Q: The target is a DUF304 domain-containing protein from Cytophagales.

Target sequence: MGITAYGERKDTIVISEQYLEIRGIRILYSELTNLVIYVDEYLGMSKEIYGIHHGGNNSIEFDRNGKSVLINYVIKNKQDFEKVNKLVNRIERNPDFKKNLRKI

Starting nanobody, numbered sequentially along the chain: QVQLQESGGGLVQAGGSLRLSCAVSGIIFSRNILYWYRQAPGKQRELVAIISRFGRTFYADSAKGRFTISRDNTKNTVYLQMDNLKPEDTAVYYCNAKRAGGDYWGQGTQVTVSS

Folding the sequences together gives this model.
């Protein structure tokens, strides 16, 4: 099961338990190194407080085939934000991917 | 509230170097991805370099090997070291931080490279 998020302009991104899907192409987490899925905010969430920011853009970073990739994504609402957080926690705790995840 | 302020631009001869700085306030700097863009007269704004919140860097083809993006989280500042400058690098350079509801931009700093 995956949760649809949107790339910066047009593309949908599916974040699932085993893979990312970008423009219909599935990329298995087991094929990646230095993977970070950063979940920060949803549209309409943040109120800016002077000197304190509620977060930056959401991003996914990884290395694949000797190349570093960074993808920004948008989460549409609070419900999807909670689902993405829950999913990312499951991915992070999955022993099959431990060597693939970047320590922050 | 949020301010991005570029500095370090100027006039330089081809083959020279400049270091641009962007001081950022009003956001939690260490949590943000920082970007450098540039816009030459009559052209669309184009990406030059990215530095992730975790220090990973990404460059446009035109910048690879000549430009270096870096950040200092203690000074809330992102830098662009530009070496071996060419007349084609003449542009206004902007730093940028992205948000889900829109972007924050500085006012830009002019870089002019003479032959």
């Amino acid at each position: 099961m995956g949760i649809t998020a949107y790339g910066e302009r047009k593309d949908t991104i599916v974040i699932s338990e085993q893979y990312l899907e970008i423009r219909g192409i599935r990329i298995l987490y087991s094929e990646l190194t230095n993977l970070v899925i950063y979940v920060d905010e949803y549209l309409g969430m943040s109120k800016e407080i002077y000197g304190i920011h509620h977060g930056g853009n959401n991003s996914i970073e990884f290395d694949r085939n000797g190349k570093s990739v960074l993808i920004n994504y948008v989460i549409k609402n609070k419900q999807d934000f909670e689902k993405v957080n829950k999913l990312v926690n499951r991915i992070e705790r999955n022993p099959d991917f431990k060597k693939n995840l970047r320590k922050i | 509230q949020v301010q991005l302020q570029e500095s370090g631009g100027g006039l330089v001869q081809a083959g020279g170097s400049l270091r641009l700085s962007c001081a950022v306030s009003g956001i939690i700097f260490s949590r943000n991805i920082l970007y450098w863009y540039r816009q030459a007269p009559g052209k669309q704004r184009e990406l030059v370099a990215i530095i992730s919140r975790f220090g990973r860097t990404f460059y446009a083809d035109s910048a690879k090997g000549r430009f270096t993006i870096s950040r200092d989280n203690t000074k809330n500042t992102v830098y662009l070291q530009m070496d071996n400058l060419k007349p084609e690098d003449t542009a206004v350079y902007y730093c940028n931080a992205k948000r889900a509801g829109g972007d924050y931009w500085g006012q830009g700093t002019q870089v002019t490279v003479s032959s």

A: All structures and effects on binding described here are computed predictions, with no experiment behind them.

Q: What happens with S52→N and Y104→W in the binder?

A: S52, in CDR2, hydrogen-bonds to target E61, while Y104, in CDR3, has no lasting contact. Predicted affinity decreases sharply, and the variant finds no reliable binding position. Either mutation could be responsible, so the starting design remains the current lead.

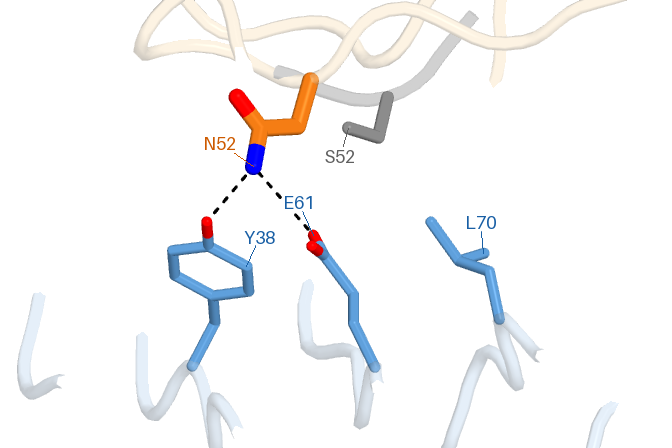
S52→N near target Y38, E61 and L70, with the old side chain gray, the new one orange and target residues blue. Throughout, dashed lines are the polar contacts of just the one model drawn; some don't hold up in repeat predictions, and the text doesn't count them.

Q: And S52→Y alone, replacing that same partner of target E61?

A: It is expected to hurt badly, with no credible complex emerging. Tyrosine keeps a hydroxyl but carries it on a large ring, so the site probably needs a small hydrogen-bond donor.

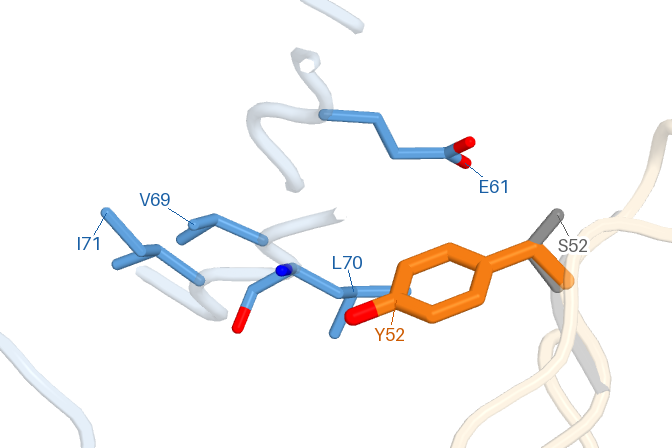
S52→Y laid onto the earlier pose, near target E61, V69, L70 and I71.

Q: What about F58→S, also in CDR2?

A: F58 rests against target S68, V69 and L70. Predicted affinity decreases steeply, and the binder's placement becomes uncertain. Serine is probably too small and polar to cover this largely hydrophobic stretch of strand.

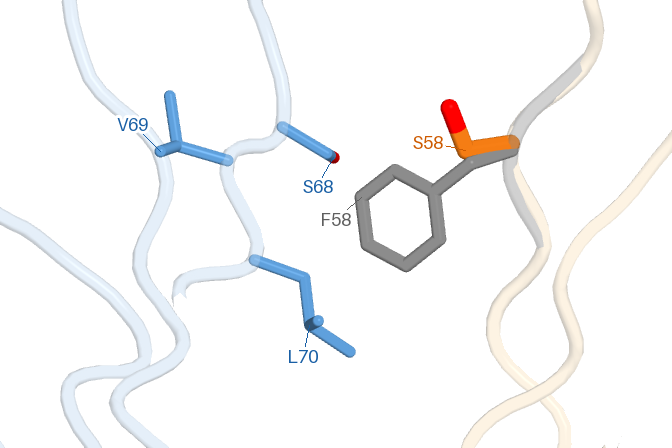
F58→S laid onto the earlier pose, near target S68, V69 and L70.

Q: How does I28→P fare in CDR1?

A: I28 leans on target H53. Predicted affinity is about unchanged, so the mutation is not kept. Proline touches target Y50 instead, perhaps trading one modest contact for another.

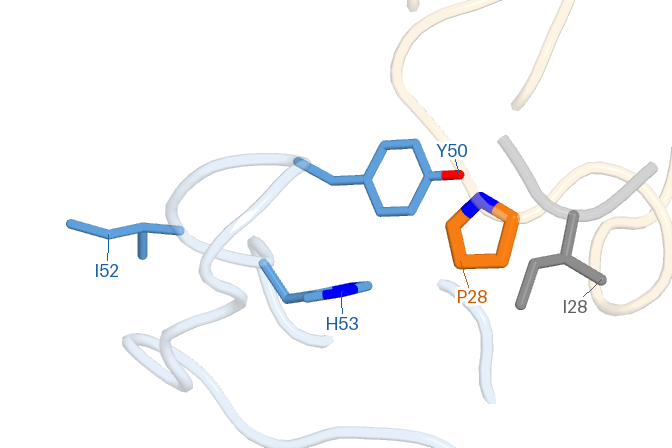
I28→P near target Y50, I52 and H53.

Q: What do Y35→Q and R56→L do together?

A: Y35, in CDR1, hydrogen-bonds to target N72. R56, in CDR2, forms a salt bridge with target D63 and a hydrogen bond to the backbone of target N34. The pair is expected to hurt greatly, leaving no dependable pose. Both mutations disturb polar contacts, and this variant cannot separate their effects.

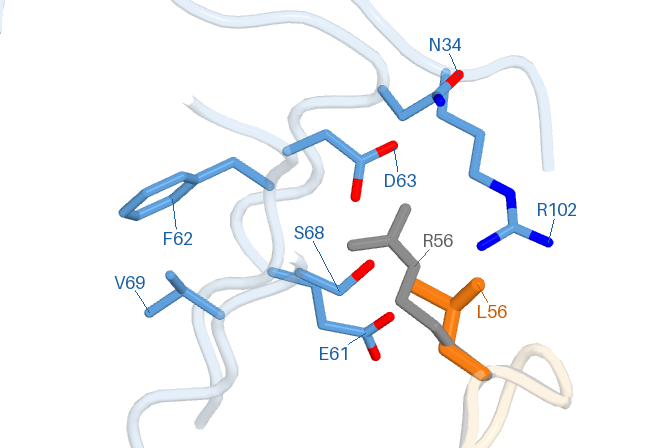
R56→L from the double variant, laid onto the earlier pose near target N34, E61 and D63.

Q: And R56→L by itself, at that link to target N34 and D63?

A: Predicted affinity again decreases heavily, without a convincing complex. Leucine has neither charge nor side-chain donors, which likely leaves the acidic patch without a partner. This mutation is enough to account for the previous result.

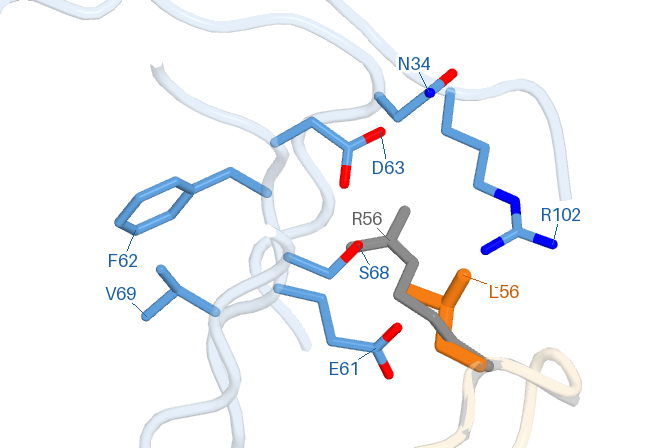
R56→L alone, laid onto the earlier pose near target N34, E61 and D63.

Q: What about R31→K with R99→S?

A: R31, in CDR1, only grazes target Y38, H54 and G56. R99, in CDR3, lies along target H53, G55 and G56, hydrogen-bonding to H53 and the G55 backbone. The variant is expected to hurt, and its pose is unresolved. Losing the reach of R99 is a plausible cause, though neither mutation is isolated.

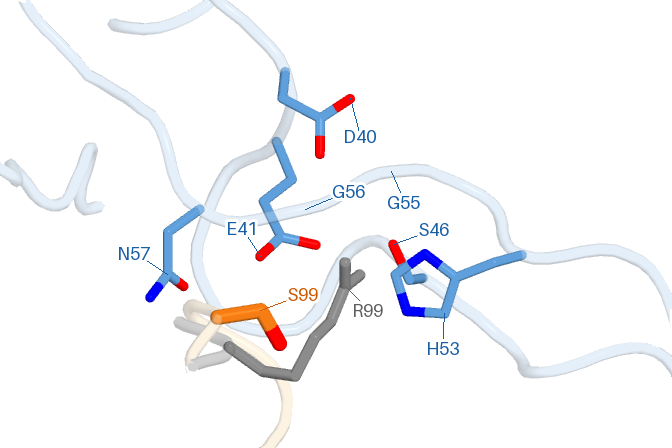
R99→S laid onto the earlier pose, near target H53, G55 and G56.

Q: How do I28→T and F54→S turn out?

A: I28 contacts target H53. F54, in CDR2, covers target V36 and Y38, and its backbone hydrogen-bonds to target R102. Predicted affinity increases greatly, and this variant becomes the current lead.

T28 only brushes target H53 to G55, while S54 hydrogen-bonds to target E61 through both backbone and side chain and touches target R102. Binder S52 gains packing with target L70, and binder R56 with target E61 and F62. Binder R53 loses its bonds to target N57 and S59, and binder K98 leaves target E8. A small polar residue may let CDR2 settle around target E61, but the credit belongs to the pair.

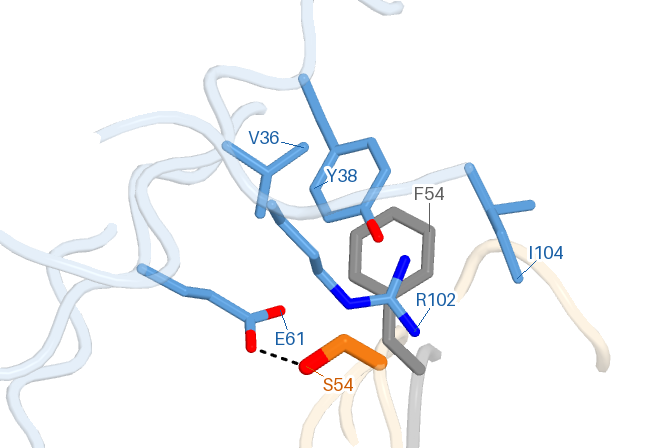
F54→S near target V36, Y38, E61 and R102.

Q: From there, what does S54→R do?

A: S54 bonds to target E61 and sits against target R102. Predicted affinity decreases. The binder shifts, R54 reaches target I104, and binder S52 loses target E61 and L70, although binder R53 regains its earlier bonds. Arginine is probably too long here, and its charge may be unwelcome beside target R102.

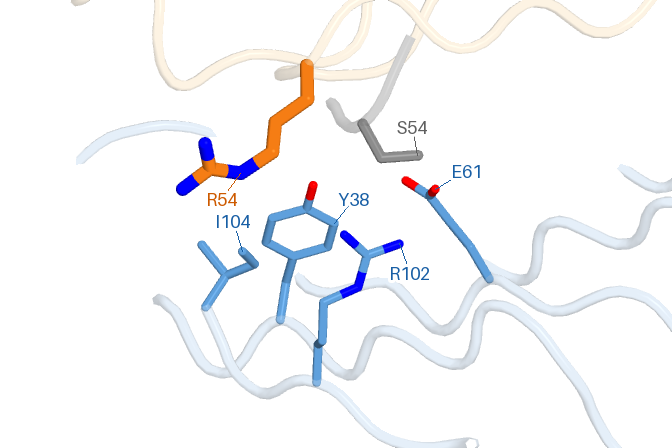
S54→R near target Y38, E61, R102 and I104.

Q: What if S54→R comes with A100→G?

A: Besides S54's hold on target E61, this involves A100 in CDR3, which touches target E41 and bonds to it through the backbone. The combination is expected to hurt severely, and no clear binding mode appears. Glycine may loosen the loop, adding to the cost of the arginine.

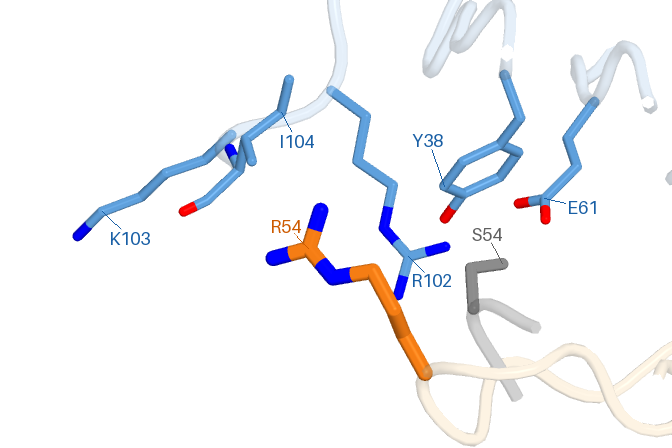
S54→R from the variant with A100→G, near target E61, R102 and I104.

Q: What about N32→Y in CDR1?

A: N32 makes only faint contact with target G55 and G56. The mutation is expected to help, and it joins I28→T and F54→S in the current lead. Y32 lies across target G55, G56 and N57 and hydrogen-bonds to the G55 backbone. Binder R31 and I33 also gain backbone bonds with target N57. Glycines leave the main chain exposed, which likely suits a flat ring with a hydroxyl tip.

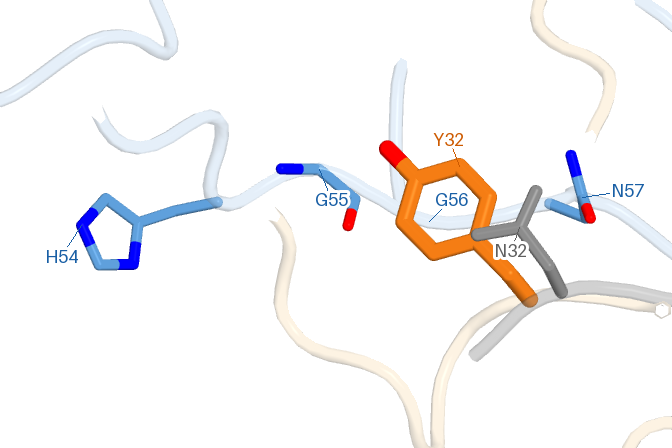
N32→Y near target H54, G55, G56 and N57.

Q: On that design, how does L34→M with S54→R fare?

A: L34, in CDR1, has no persistent target contact, whereas S54 engages target E61 and R102. Predicted affinity decreases drastically, with no trustworthy placement. The arginine was already unfavorable alone, and methionine's share is unknown.

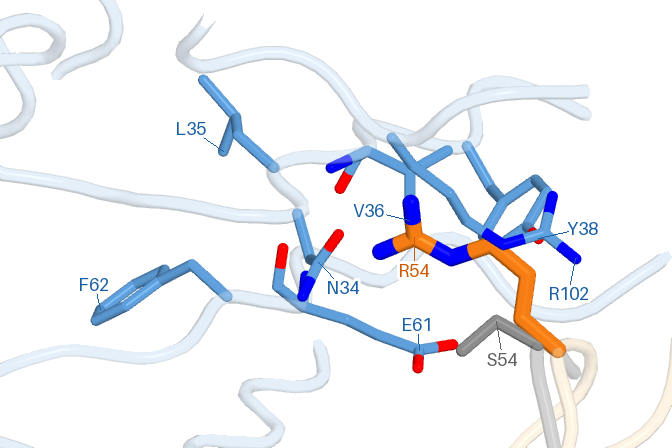
S54→R from the variant with L34→M, laid onto the earlier pose near target Y38, E61 and R102.

Q: And Y59→F with Y104→V?

A: Y59, in CDR2, makes no regular contact, and Y104 just skims target H53. The pair is expected to hurt a great deal. F59 grazes target I3, and V104 has no stable partner. The binder moves, gaining a salt bridge from its K98 to target E8 but losing CDR1 backbone bonds to target H53 and N57. The tyrosines' own contacts do not explain so large an effect.

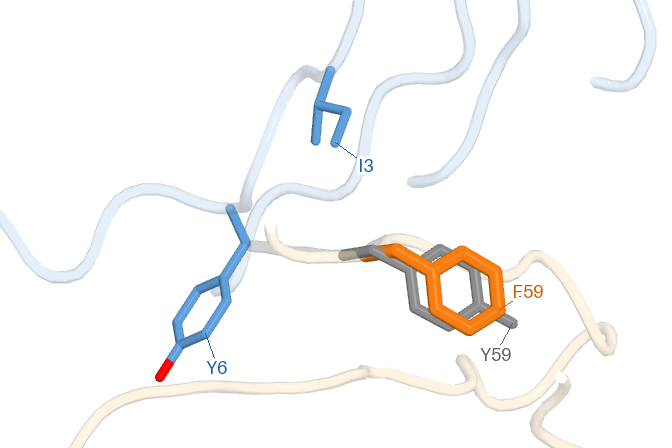
Y59→F near target I3 and Y6.

Q: What follows from F58→M and R99→K?

A: F58 spans target S68 to L70, and R99 now only lightly touches target E41, H53 and N57. Predicted affinity decreases by a wide margin. In a displaced pose, M58 retains only target S68, K99 meets target G56 and N57, and CDR1 loses backbone bonds to the target. Given the serine result at 58, the missing ring is a reasonable suspect, though lysine may contribute.

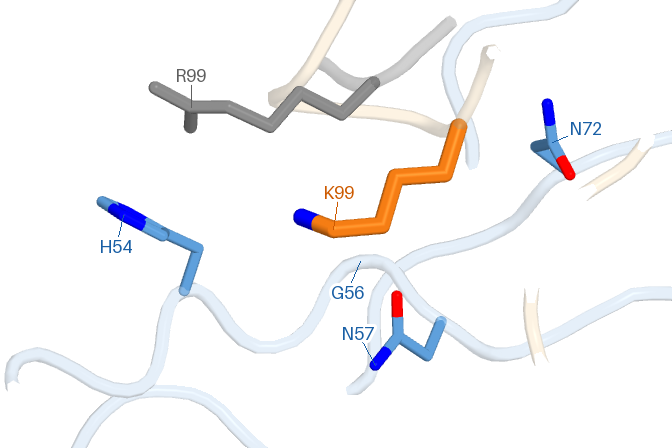
R99→K near target H54, G56 and N57, with the old binder laid onto the new pose.

Q: What does T28→S do?

A: T28 now shares a backbone-to-backbone hydrogen bond with target H53. The mutation is expected to make little difference, and threonine stays. S28 makes only glancing contact with target I52, H53 and G55. Together with the proline result, this suggests a tolerant position.

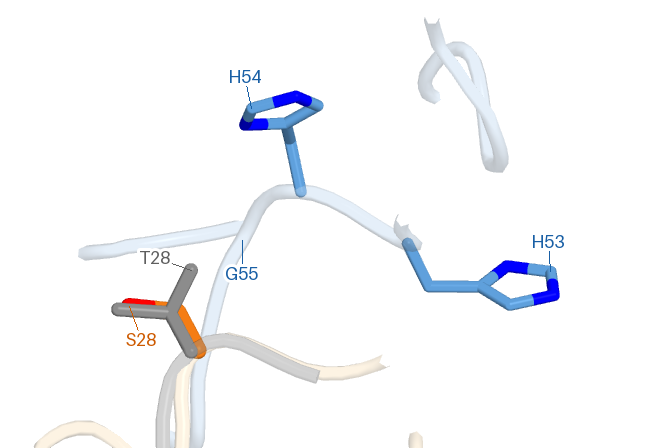
T28→S near target H53, H54 and G55.

Q: How about Y35→D?

A: Y35 hydrogen-bonds to target N72. Predicted affinity decreases strongly. D35 holds no target residue, and the binder slides, gaining contacts with target D40 and R102 but losing the packing of its Y32 on target G55. Aspartate is probably too short to replace the tyrosine, and it brings a charge to the interface.

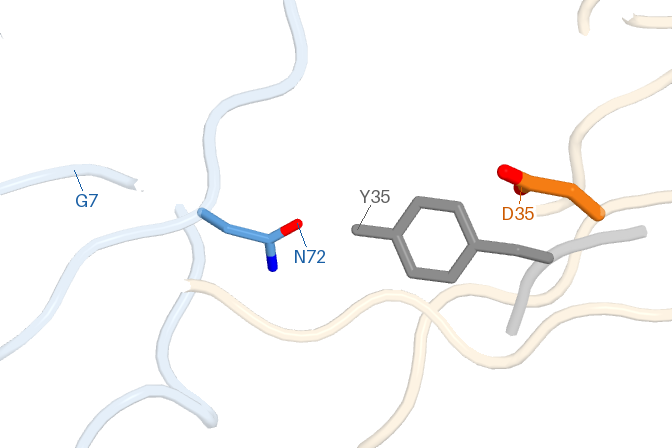
Y35→D near target G7 and N72.

Q: What about I50→W with K98→L?

A: I50, in CDR2, is only just in reach of target L70, and the backbone of K98, in CDR3, bonds to target N57. This variant is expected to hurt considerably and yields no settled complex. Tryptophan may crowd the interface, or leucine may alter CDR3; the two cannot be told apart.

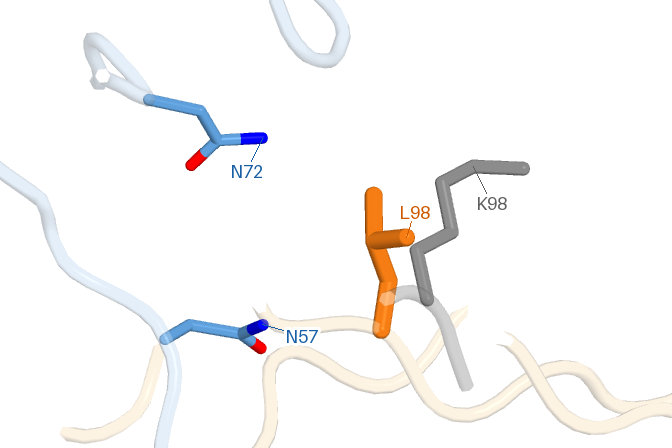
K98→L laid onto the earlier pose, near target N57 and N72.

Q: And S54→A with K98→G?

A: S54 bonds to target E61 through backbone and hydroxyl, and K98 to target N57 through its backbone. Predicted affinity decreases. A54 keeps the backbone bond and its contact with target R102, while G98 scarcely reaches target N57. The pose changes, and CDR1 loses backbone bonds. The missing hydroxyl, a more flexible CDR3, or both could be the cause.

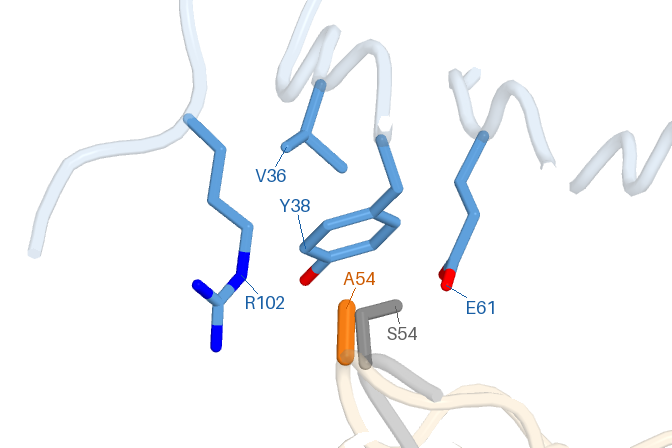
S54→A near target V36, Y38, E61 and R102.

Q: Which design is best overall?

A: The one carrying I28→T, N32→Y and F54→S. Its predicted affinity is far higher than the starting design's, and its interface is modelled with confidence.

Final sequence: QVQLQESGGGLVQAGGSLRLSCAVSGITFSRYILYWYRQAPGKQRELVAIISRSGRTFYADSAKGRFTISRDNTKNTVYLQMDNLKPEDTAVYYCNAKRAGGDYWGQGTQVTVSS

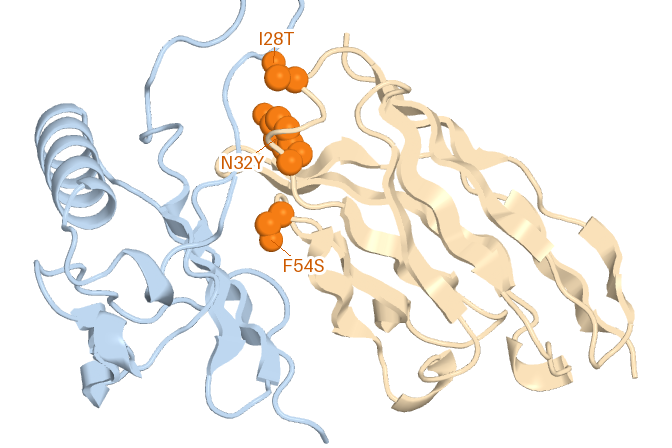
The final complex, with the target pale blue, the binder pale orange and side chains that differ from the start as orange spheres.

Q: What does this target want from a binder?

A: The predictions favor a CDR2 fitted around target E61: small hydroxyl side chains at binder 52 and 54, and arginine at 56 to pair with target E61 and D63. Beside them, they favor phenylalanine at 58 over target S68 to L70. Binder R53 adds packing on target Y38 and a salt bridge to target D40, though no variant tests it.

In CDR1, they favor tyrosine at 32 against the target's glycine-rich loop and tyrosine at 35 reaching target N72. Backbone bonds to target H53 and N57 look worth preserving, since several variants with lower predicted affinity lose them. The side chain at binder 28 appears to matter little.

The predictions argue against bulk at binder 52, arginine at 54, removing the charge at 56, and shrinking the aromatic residues at 35 or 58. Positions with little direct contact also deserve caution, since changing Y59 and Y104 together is expected to hurt greatly.